The target was S100 calcium binding protein, beta (neural), from Cichlidae.

Target sequence: MMTDLETSMATIIAVFQKYSEREGDKHKLKKGELKDLLHDELPDLMASVNDQAALDSLMESLDTDGDAECNFQEFMAFIATVTVCCHEFFKDEHE

Starting nanobody, numbered sequentially: QVQLQQSGGGLVQAGGSLRLSCAASGRDSIILFMGWFRQAPGKEREFVGGILFLGSGTTYADSVRGRFTISRDDAKATVYLQMNSLKPEDTAVYYCATMALDLGYPLSPSGKIWGQGTQVTVSS

The two are predicted to dock like this:
């Protein structure tokens, strides 16, 4: 039986693969695949992104190696950044 | 960088209601959460409630649970604090706060950003 943490990590990998396997290099997210992932899997976060320019900026921010695609390492860095920031919020609710 | 503009507040009798607003502005940032804090004279600032932009997560301090409700209007980039059944003990300056991701290279957290504060006074 997998622990909650193991399940969470496996799910992150599976979500990335679900979108990266659609076309081209099946191990990287193209701009369209990343857009679909963010809208389908992080809808509350994406609701605060109100225009295409902001979405384009986000997608450019995730492409740290400049290859116009998002690899798993870049995706994980994004997930970690969001998670750390949300954790800081929980710290503030006890202050 | 994200900036927060608060509105609402004022004087109300015990048992009454007020709605506070916190509008976010600024380009190239993604809002991760917005929260409400309050500070009465001579007391430490305390958490009131907040909303994560990740899932359906709202949370409230025990002292306001069931009386205060947080909602969001994404089209206006605004979060509301609906305060019902107000008590004199709710008298304080109310602050909204947020943390965002500043879009750029590298992608970086904004740090905690505070609104300017609004006075809520509940008379008995």
């Amino acid at each position: 039986m997998m622990t909650d943490l193991e399940t969470s990590m496996a799910t992150i990998i599976a979500v990335f693969q679900k979108y990266s396997e659609r076309e081209g290099d099946k191990h990287k997210l193209k701009k369209g695949e990343l857009k679909d992932l963010l809208h389908d899997e992080l809808p509350d976060l994406m609701a605060s992104v109100n225009d295409q320019a902001a979405l384009d900026s986000l997608m450019e921010s995730l492409d740290t190696d400049g290859d116009a695609e998002c690899n798993f390492q870049e995706f994980m860095a994004f997930i970690a950044t969001v998670t750390v920031c949300c954790h800081e919020f929980f710290k503030d609710e006890h202050e | 960088q994200v900036q927060l503009q608060q509105s609402g507040g004022g004087l109300v009798q015990a048992g009454g209601s007020l709605r506070l607003s916190c509008a976010a502005s600024g380009r190239d940032s993604i809002i991760l959460f917005m929260g409400w804090f309050r500070q009465a004279p001579g007391k430490e600032r305390e958490f009131v409630g907040g909303i994560l932009f990740l899932g359906s997560g709202t949370t409230y301090a025990d002292s306001v649970r069931g009386r205060f409700t947080i909602s969001r209007d994404d089209a206006k980039a605004t979060v509301y604090l609906q305060m019902n059944s107000l008590k004199p003990e709710d008298t304080a300056v109310y602050y909204c706060a947020t943390m965002a991701l500043d879009l750029g290279y590298p992608l970086s957290p904004s740090g905690k950003i505070w609104g300017q504060g609004t006075q809520v006074t509940v008379s008995s």

All structures and binding outcomes here were computed predictions, not measurements.

## Trial 1: positions 54 and 105

The starting binder served as the template, the design to beat. Its Leu54, against target Cys86, was changed to Ile, and Tyr105, against target Thr64, to Phe. My guess from the predictions was that binding stayed about level, and neither replacement was kept. Ile54 also reached target Val82, while Phe105 made no lasting contact.

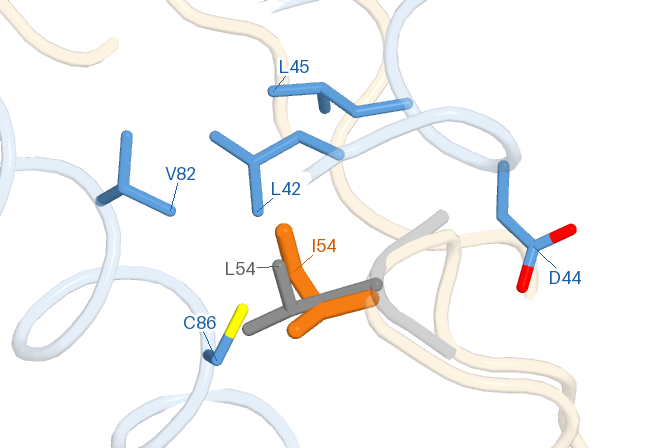
Leu54 to Ile near target Val82 and Cys86, with the old side chain gray, the new orange and target residues blue. Only one of the repeated predictions is pictured each time, with dashes for its possible hydrogen bonds; a bond that most other predictions lack is treated as absent in the text.

## Trial 2: positions 53 and 54

Binder Phe53 to Glu came with Leu54 to Phe. Phe53 had touched target Ser48 and hydrogen-bonded backbone to backbone with target Leu45. The pair probably impaired binding, by the prediction. Glu53 disengaged, and Phe54 traded target Cys86 for Val82. A charge may have suited this nonpolar neighborhood poorly.

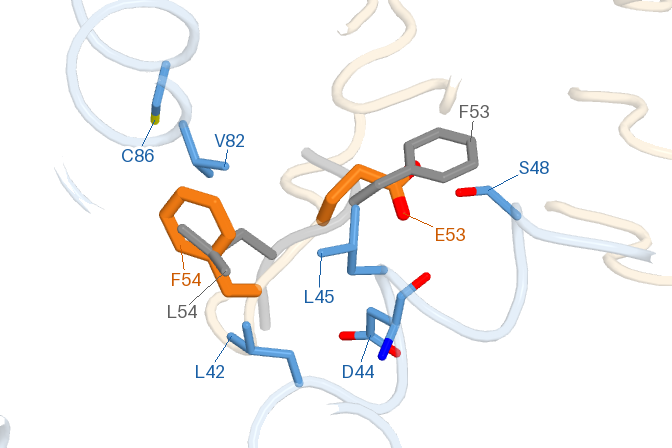
Phe53 to Glu and Leu54 to Phe near target Leu45, Ser48 and Val82.

## Trial 3: positions 99 and 101

In CDR3, Met99 had rested on target Cys85 and Glu88, and Leu101 on target Thr81. Carrying Met99 to Trp and Leu101 to Tyr, the binder formed a far weaker predicted interaction than the template. No reliable complex emerged; perhaps the rings were too bulky against this helix.

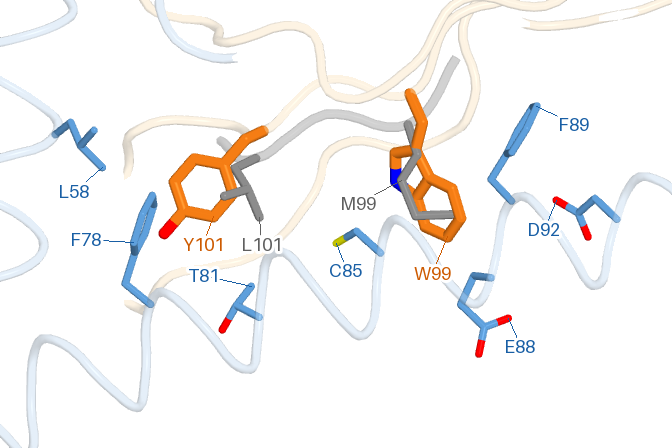
Met99 to Trp and Leu101 to Tyr near target Thr81, Cys85 and Glu88.

## Trial 4: positions 59 and 103

Binder Thr59 had touched target Phe89 and hydrogen-bonded to Glu93, while binder Leu103 lay against target Ala54, Ser57 and Leu58. Given Thr59 to Asp and Leu103 to His, the variant was expected to fall short of the template. Asp59 sat near the like-charged Glu93, and His103 left Ala54 and Leu58, suggesting both repulsion and lost hydrophobic packing.

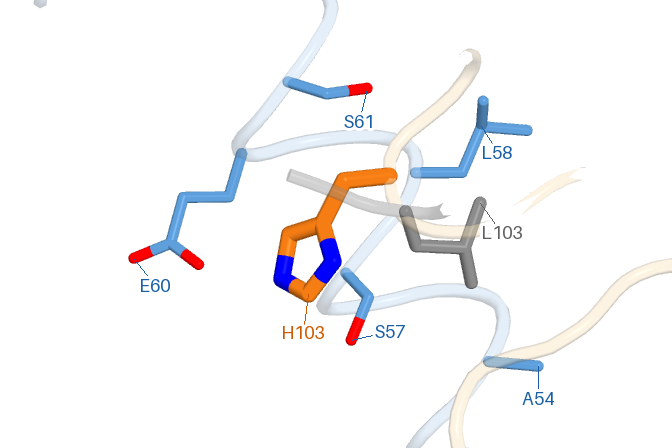
Leu103 to His near target Ala54, Ser57 and Leu58.

## Trial 5: positions 54 and 107

Binder Leu54 to Glu altered the contact with target Cys86, and Leu107 to Val that with target Ser61 and Phe78. As modelled, this variant may well have bound far less tightly than the template. It could not be placed reliably. Burying a charge or shortening a hydrophobic side chain could each have been costly.

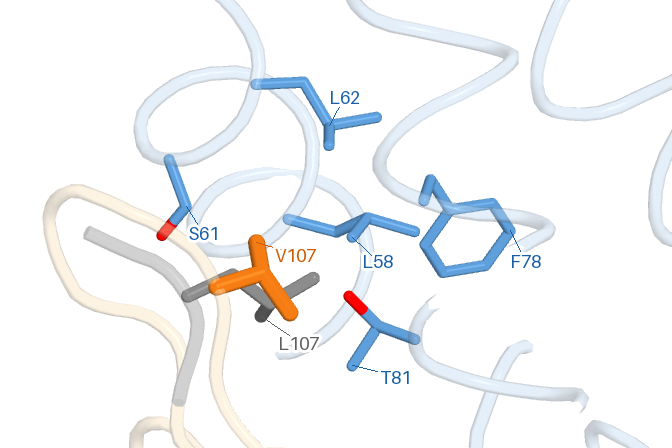
Leu107 to Val near target Ser61 and Phe78.

## Trial 6: positions 30 and 101

Binder Ile30, against target Leu45, Val49 and Leu58, became Leu, and Leu101, against target Thr81, became Asn. My reading of the prediction was that binding weakened. Leu30 retained only Leu45, and polar Asn101 merely grazed target Cys85, so thinner packing was a plausible cause.

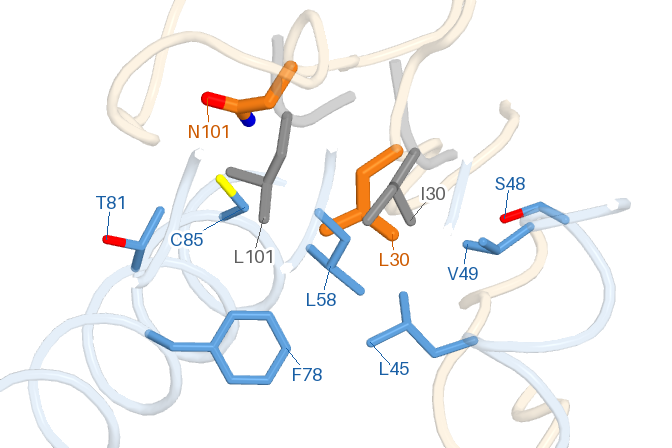
Ile30 to Leu and Leu101 to Asn near target Leu45, Thr81 and Cys85.

## Trial 7: positions 54 and 99

Binder Leu54 to Ile, beside target Cys86, was paired with Met99 to Glu, beside target Cys85 and Glu88. Together they probably improved binding in the model, and the variant became the template. Ile54 kept Cys86 and Glu99 only brushed Cys85, which explained little. Ile54 had brought no gain in trial 1, hinting at Glu99 without isolating it.

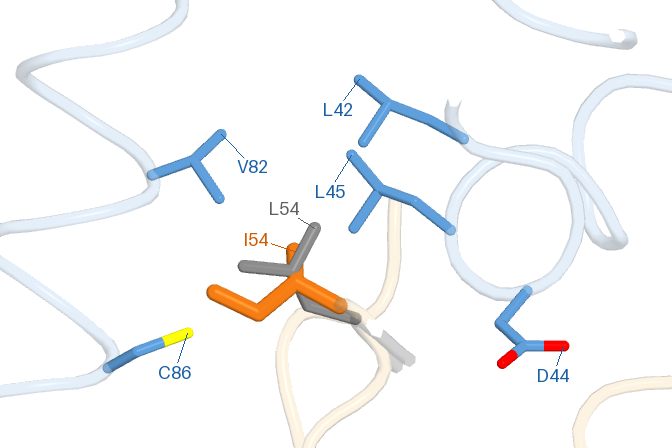
Leu54 to Ile near target Leu45, Val82 and Cys86.

## Trial 8: positions 53 and 105

Binder Phe53 had packed against target Leu45 and bonded to its backbone, and the backbone of Tyr105 had hydrogen-bonded to target Ser61. With Phe53 to Leu and Tyr105 to Trp, the predicted interaction was much weaker than the template's. No dependable arrangement was found, leaving the loss of one ring and the enlargement of the other both suspect.

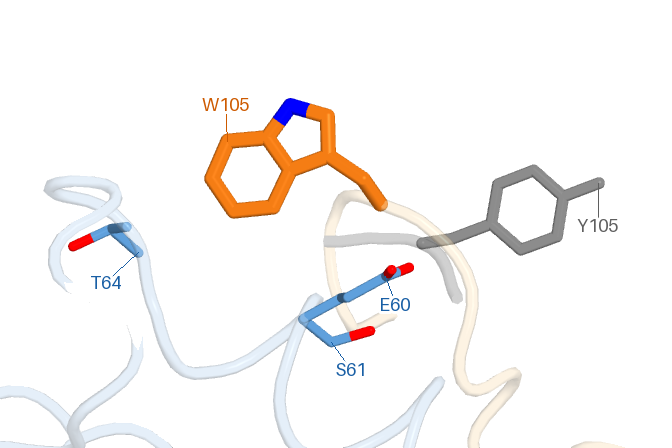
Tyr105 to Trp near target Ser61 and Thr64.

## Trial 9: positions 28 and 30

In CDR1, Asp28 had lain on target Ala54 near Asp51, and Ile30 among target Leu45, Val49, Leu58 and Phe78. Given Asp28 to Met and Ile30 to His, the variant was expected to fall far below the template. Its placement was uncertain. A polar histidine in that hydrophobic cluster may have outweighed any relief of repulsion from Asp51.

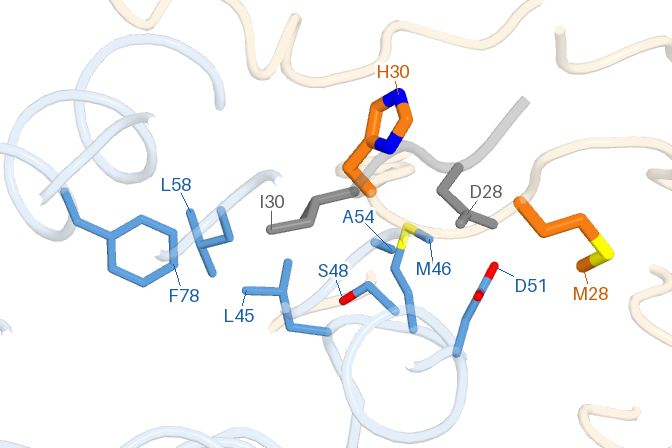
Asp28 to Met and Ile30 to His near target Leu45, Asp51 and Leu58.

## Trial 10: positions 32 and 103

Binder Leu32, on target Val82 and Cys85, became Gly, and Leu103, on target Ala54, Ser57 and Leu58, became Phe. The modelled variant may well have bound less tightly than the template. Phe103 kept the same partners, but Gly32 scarcely met the target, making the missing side chain the likelier cause.

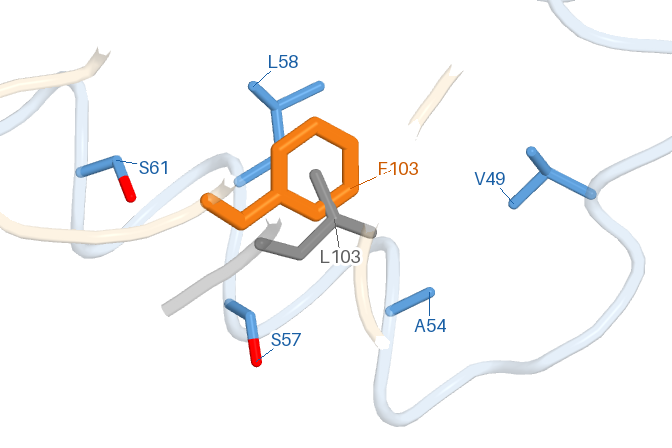
Leu103 to Phe near target Ala54, Ser57 and Leu58.

## Trial 11: positions 33 and 34

The binder's replacements were Phe33 to Val and Met34 to Val. Phe33 had pressed on target Phe89, which Met34 only skimmed. My guess from the model was that binding strengthened, and this became the template. Val33 reached both target Phe89 and Phe90, while framework Phe37 gained Phe89 and framework Phe47 gained Phe90. Smaller side chains perhaps let these rings settle closer.

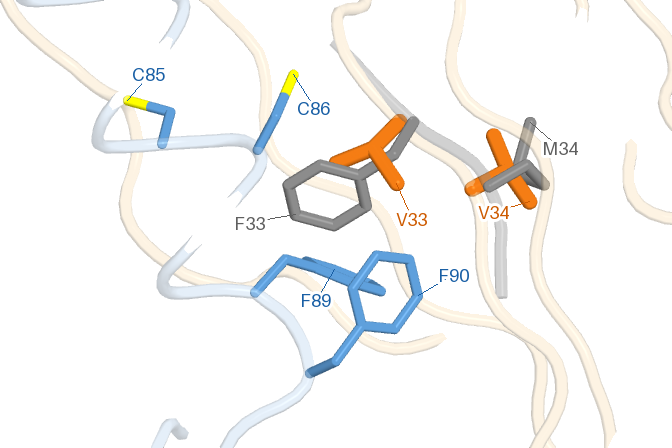
Phe33 to Val and Met34 to Val near target Phe89 and Phe90.

## Trial 12: positions 56 and 105

Binder Ser56, hydrogen-bonded to target Asp44, and Tyr105, against target Thr64, both became Asp. This probably made little difference to predicted binding, and the template stayed. Asp56 faced a like charge in Asp44, and Asp105 hardly reached target Ser61. The contacts did not explain this tolerance.

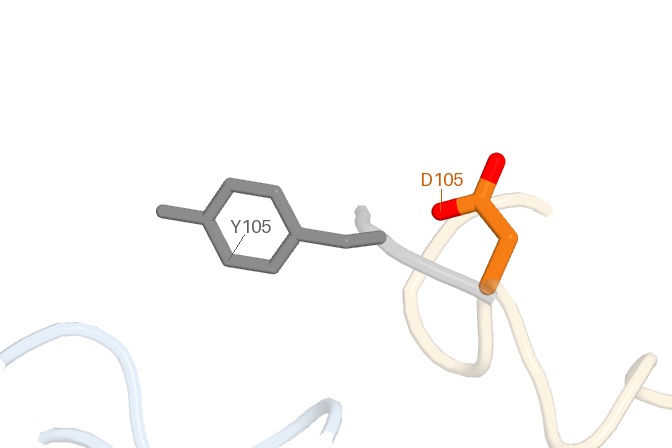
Tyr105 to Asp, with the old binder laid onto the new pose and no target residue close enough to draw.

## Trial 13: positions 27 and 53

Binder Arg27 had no persistent partner, while Phe53 touched target Leu45 and Ser48. Carrying Arg27 to Lys and Phe53 to His, the binder formed a weaker predicted interaction than the template. Lys27 grazed target Asp51. His53 kept the backbone bond and packing with Leu45 but lost Ser48, perhaps being too small or polar to stand in for phenylalanine.

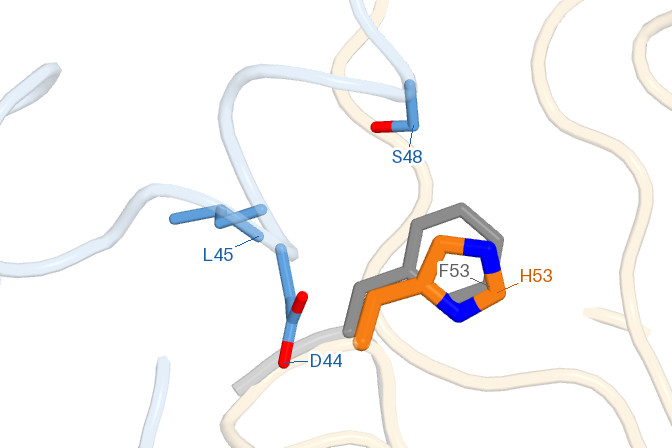
Phe53 to His near target Leu45 and Ser48.

## Trial 14: positions 30 and 50

Binder Ile30 had met target Leu45, Val49 and Leu58, and Gly50 had lightly touched target Phe90. Given Ile30 to Val and Gly50 to Gln, the variant was expected to trail the template. Val30 no longer reached Leu58. Gln50 leaned on Phe90, apparently displacing binder Val33 and Leu52 from it.

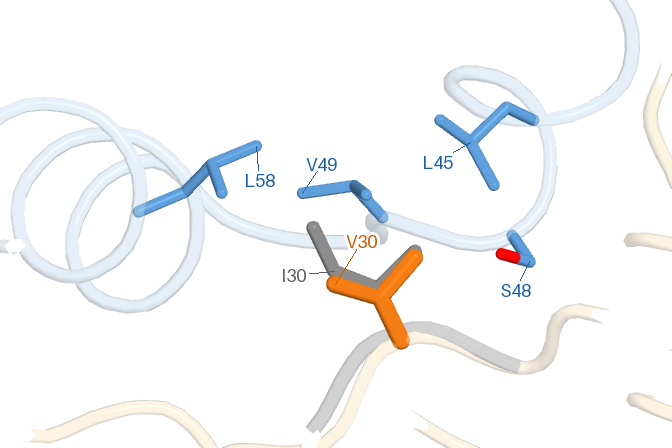
Ile30 to Val near target Leu45, Val49 and Leu58.

## Trial 15: positions 30 and 56

Binder Ile30 to Leu, in the same cluster, came with Ser56 to Asn, at the hydrogen bond to target Asp44. As modelled, the variant may well have bound more tightly than the template, which it replaced. Leu30 touched target Leu45 and Phe78, and Asn56 both bonded to and packed against Asp44. Since Leu30 had accompanied a loss in trial 6, its value possibly depended on the other replacements.

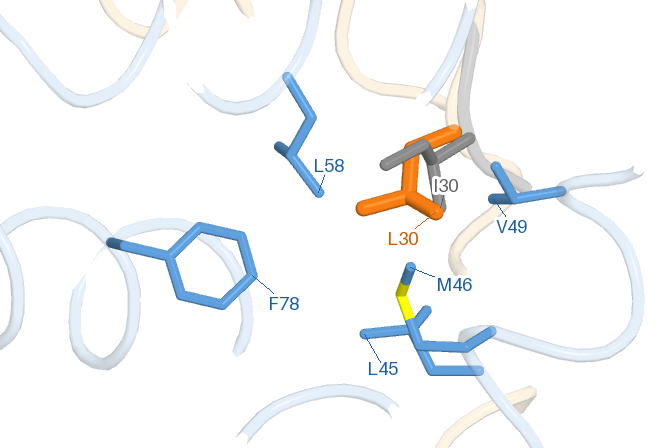
Ile30 to Leu near target Leu45 and Phe78.

## Trial 16: positions 104 and 105

Binder Gly104 became Lys and Tyr105 became Glu. Both backbones had hydrogen-bonded to target Ser61, and that of Gly104 also to target Ser57. My guess from the prediction was that binding hardly changed, and the template stayed. Lys104 kept the Ser61 bond, while Glu105 sat loosely nearby. These side chains seemed to matter little.

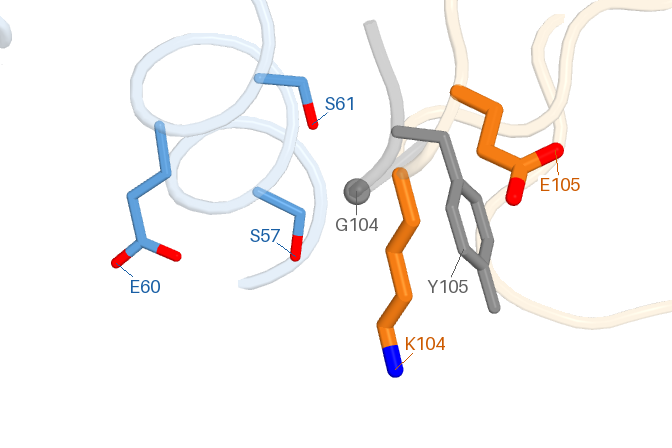
Gly104 to Lys and Tyr105 to Glu near target Ser57 and Ser61.

## Trial 17: positions 33 and 56

Val33 to Phe and Asn56 to Ser restored the binder's original residues. Val33 had touched target Phe89 and Phe90, and Asn56 target Asp44. The pair probably impaired binding in the model. Ser56 still bonded to Asp44, but Phe33 missed Phe90, and the framework contacts gained in trial 11 disappeared, consistent with crowding by the larger ring.

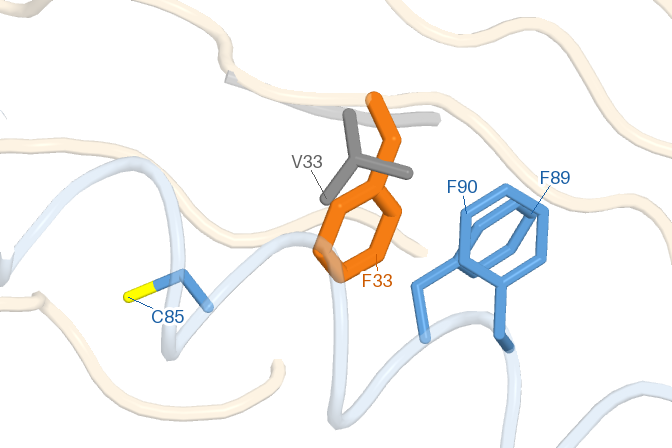
Val33 to Phe near target Phe89 and Phe90.

## What the target asked of a binder

The best design came from trial 15 and was predicted to bind far better than the start. It carried Ile30 to Leu, Phe33 to Val, Met34 to Val, Leu54 to Ile, Ser56 to Asn and Met99 to Glu.

Final sequence: QVQLQQSGGGLVQAGGSLRLSCAASGRDSLILVVGWFRQAPGKEREFVGGILFIGNGTTYADSVRGRFTISRDDAKATVYLQMNSLKPEDTAVYYCATEALDLGYPLSPSGKIWGQGTQVTVSS

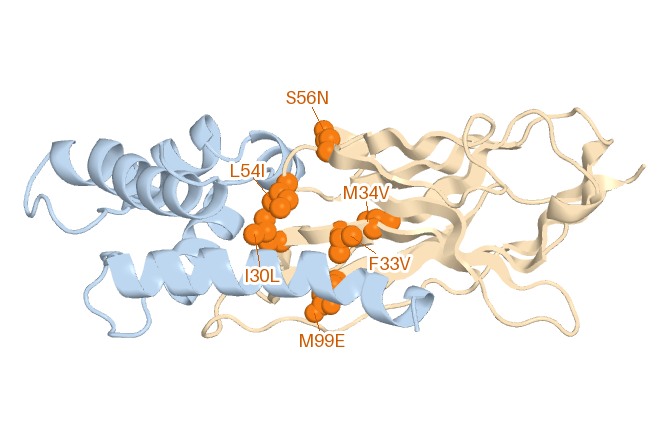
The final complex, with the target pale blue, the binder pale orange and side chains differing from the start as orange spheres.

Although paired replacements left individual credit uncertain, the predictions favored hydrophobic coverage of the target's helices. Binder Leu30, Phe53 and Ile54 covered target Leu45, binder Leu32 covered Val82 and Cys85, and binder Leu101, Leu103 and Leu107 spanned Leu58, Leu62 and Phe78. Target Phe89 and Phe90 appeared to prefer small residues at binder positions 33 and 50, leaving room for Phe37, Phe47 and Leu52.

Among polar residues, the predictions favored Asn56 beside target Asp44 and Glu99 beside Cys85 and Phe89, while positions 104 and 105 tolerated charge. They argued against replacing Phe53, stripping position 32, adding large rings at 99 and 101, placing acids at 54 or 59, and putting polar residues at 30, 101 or 103.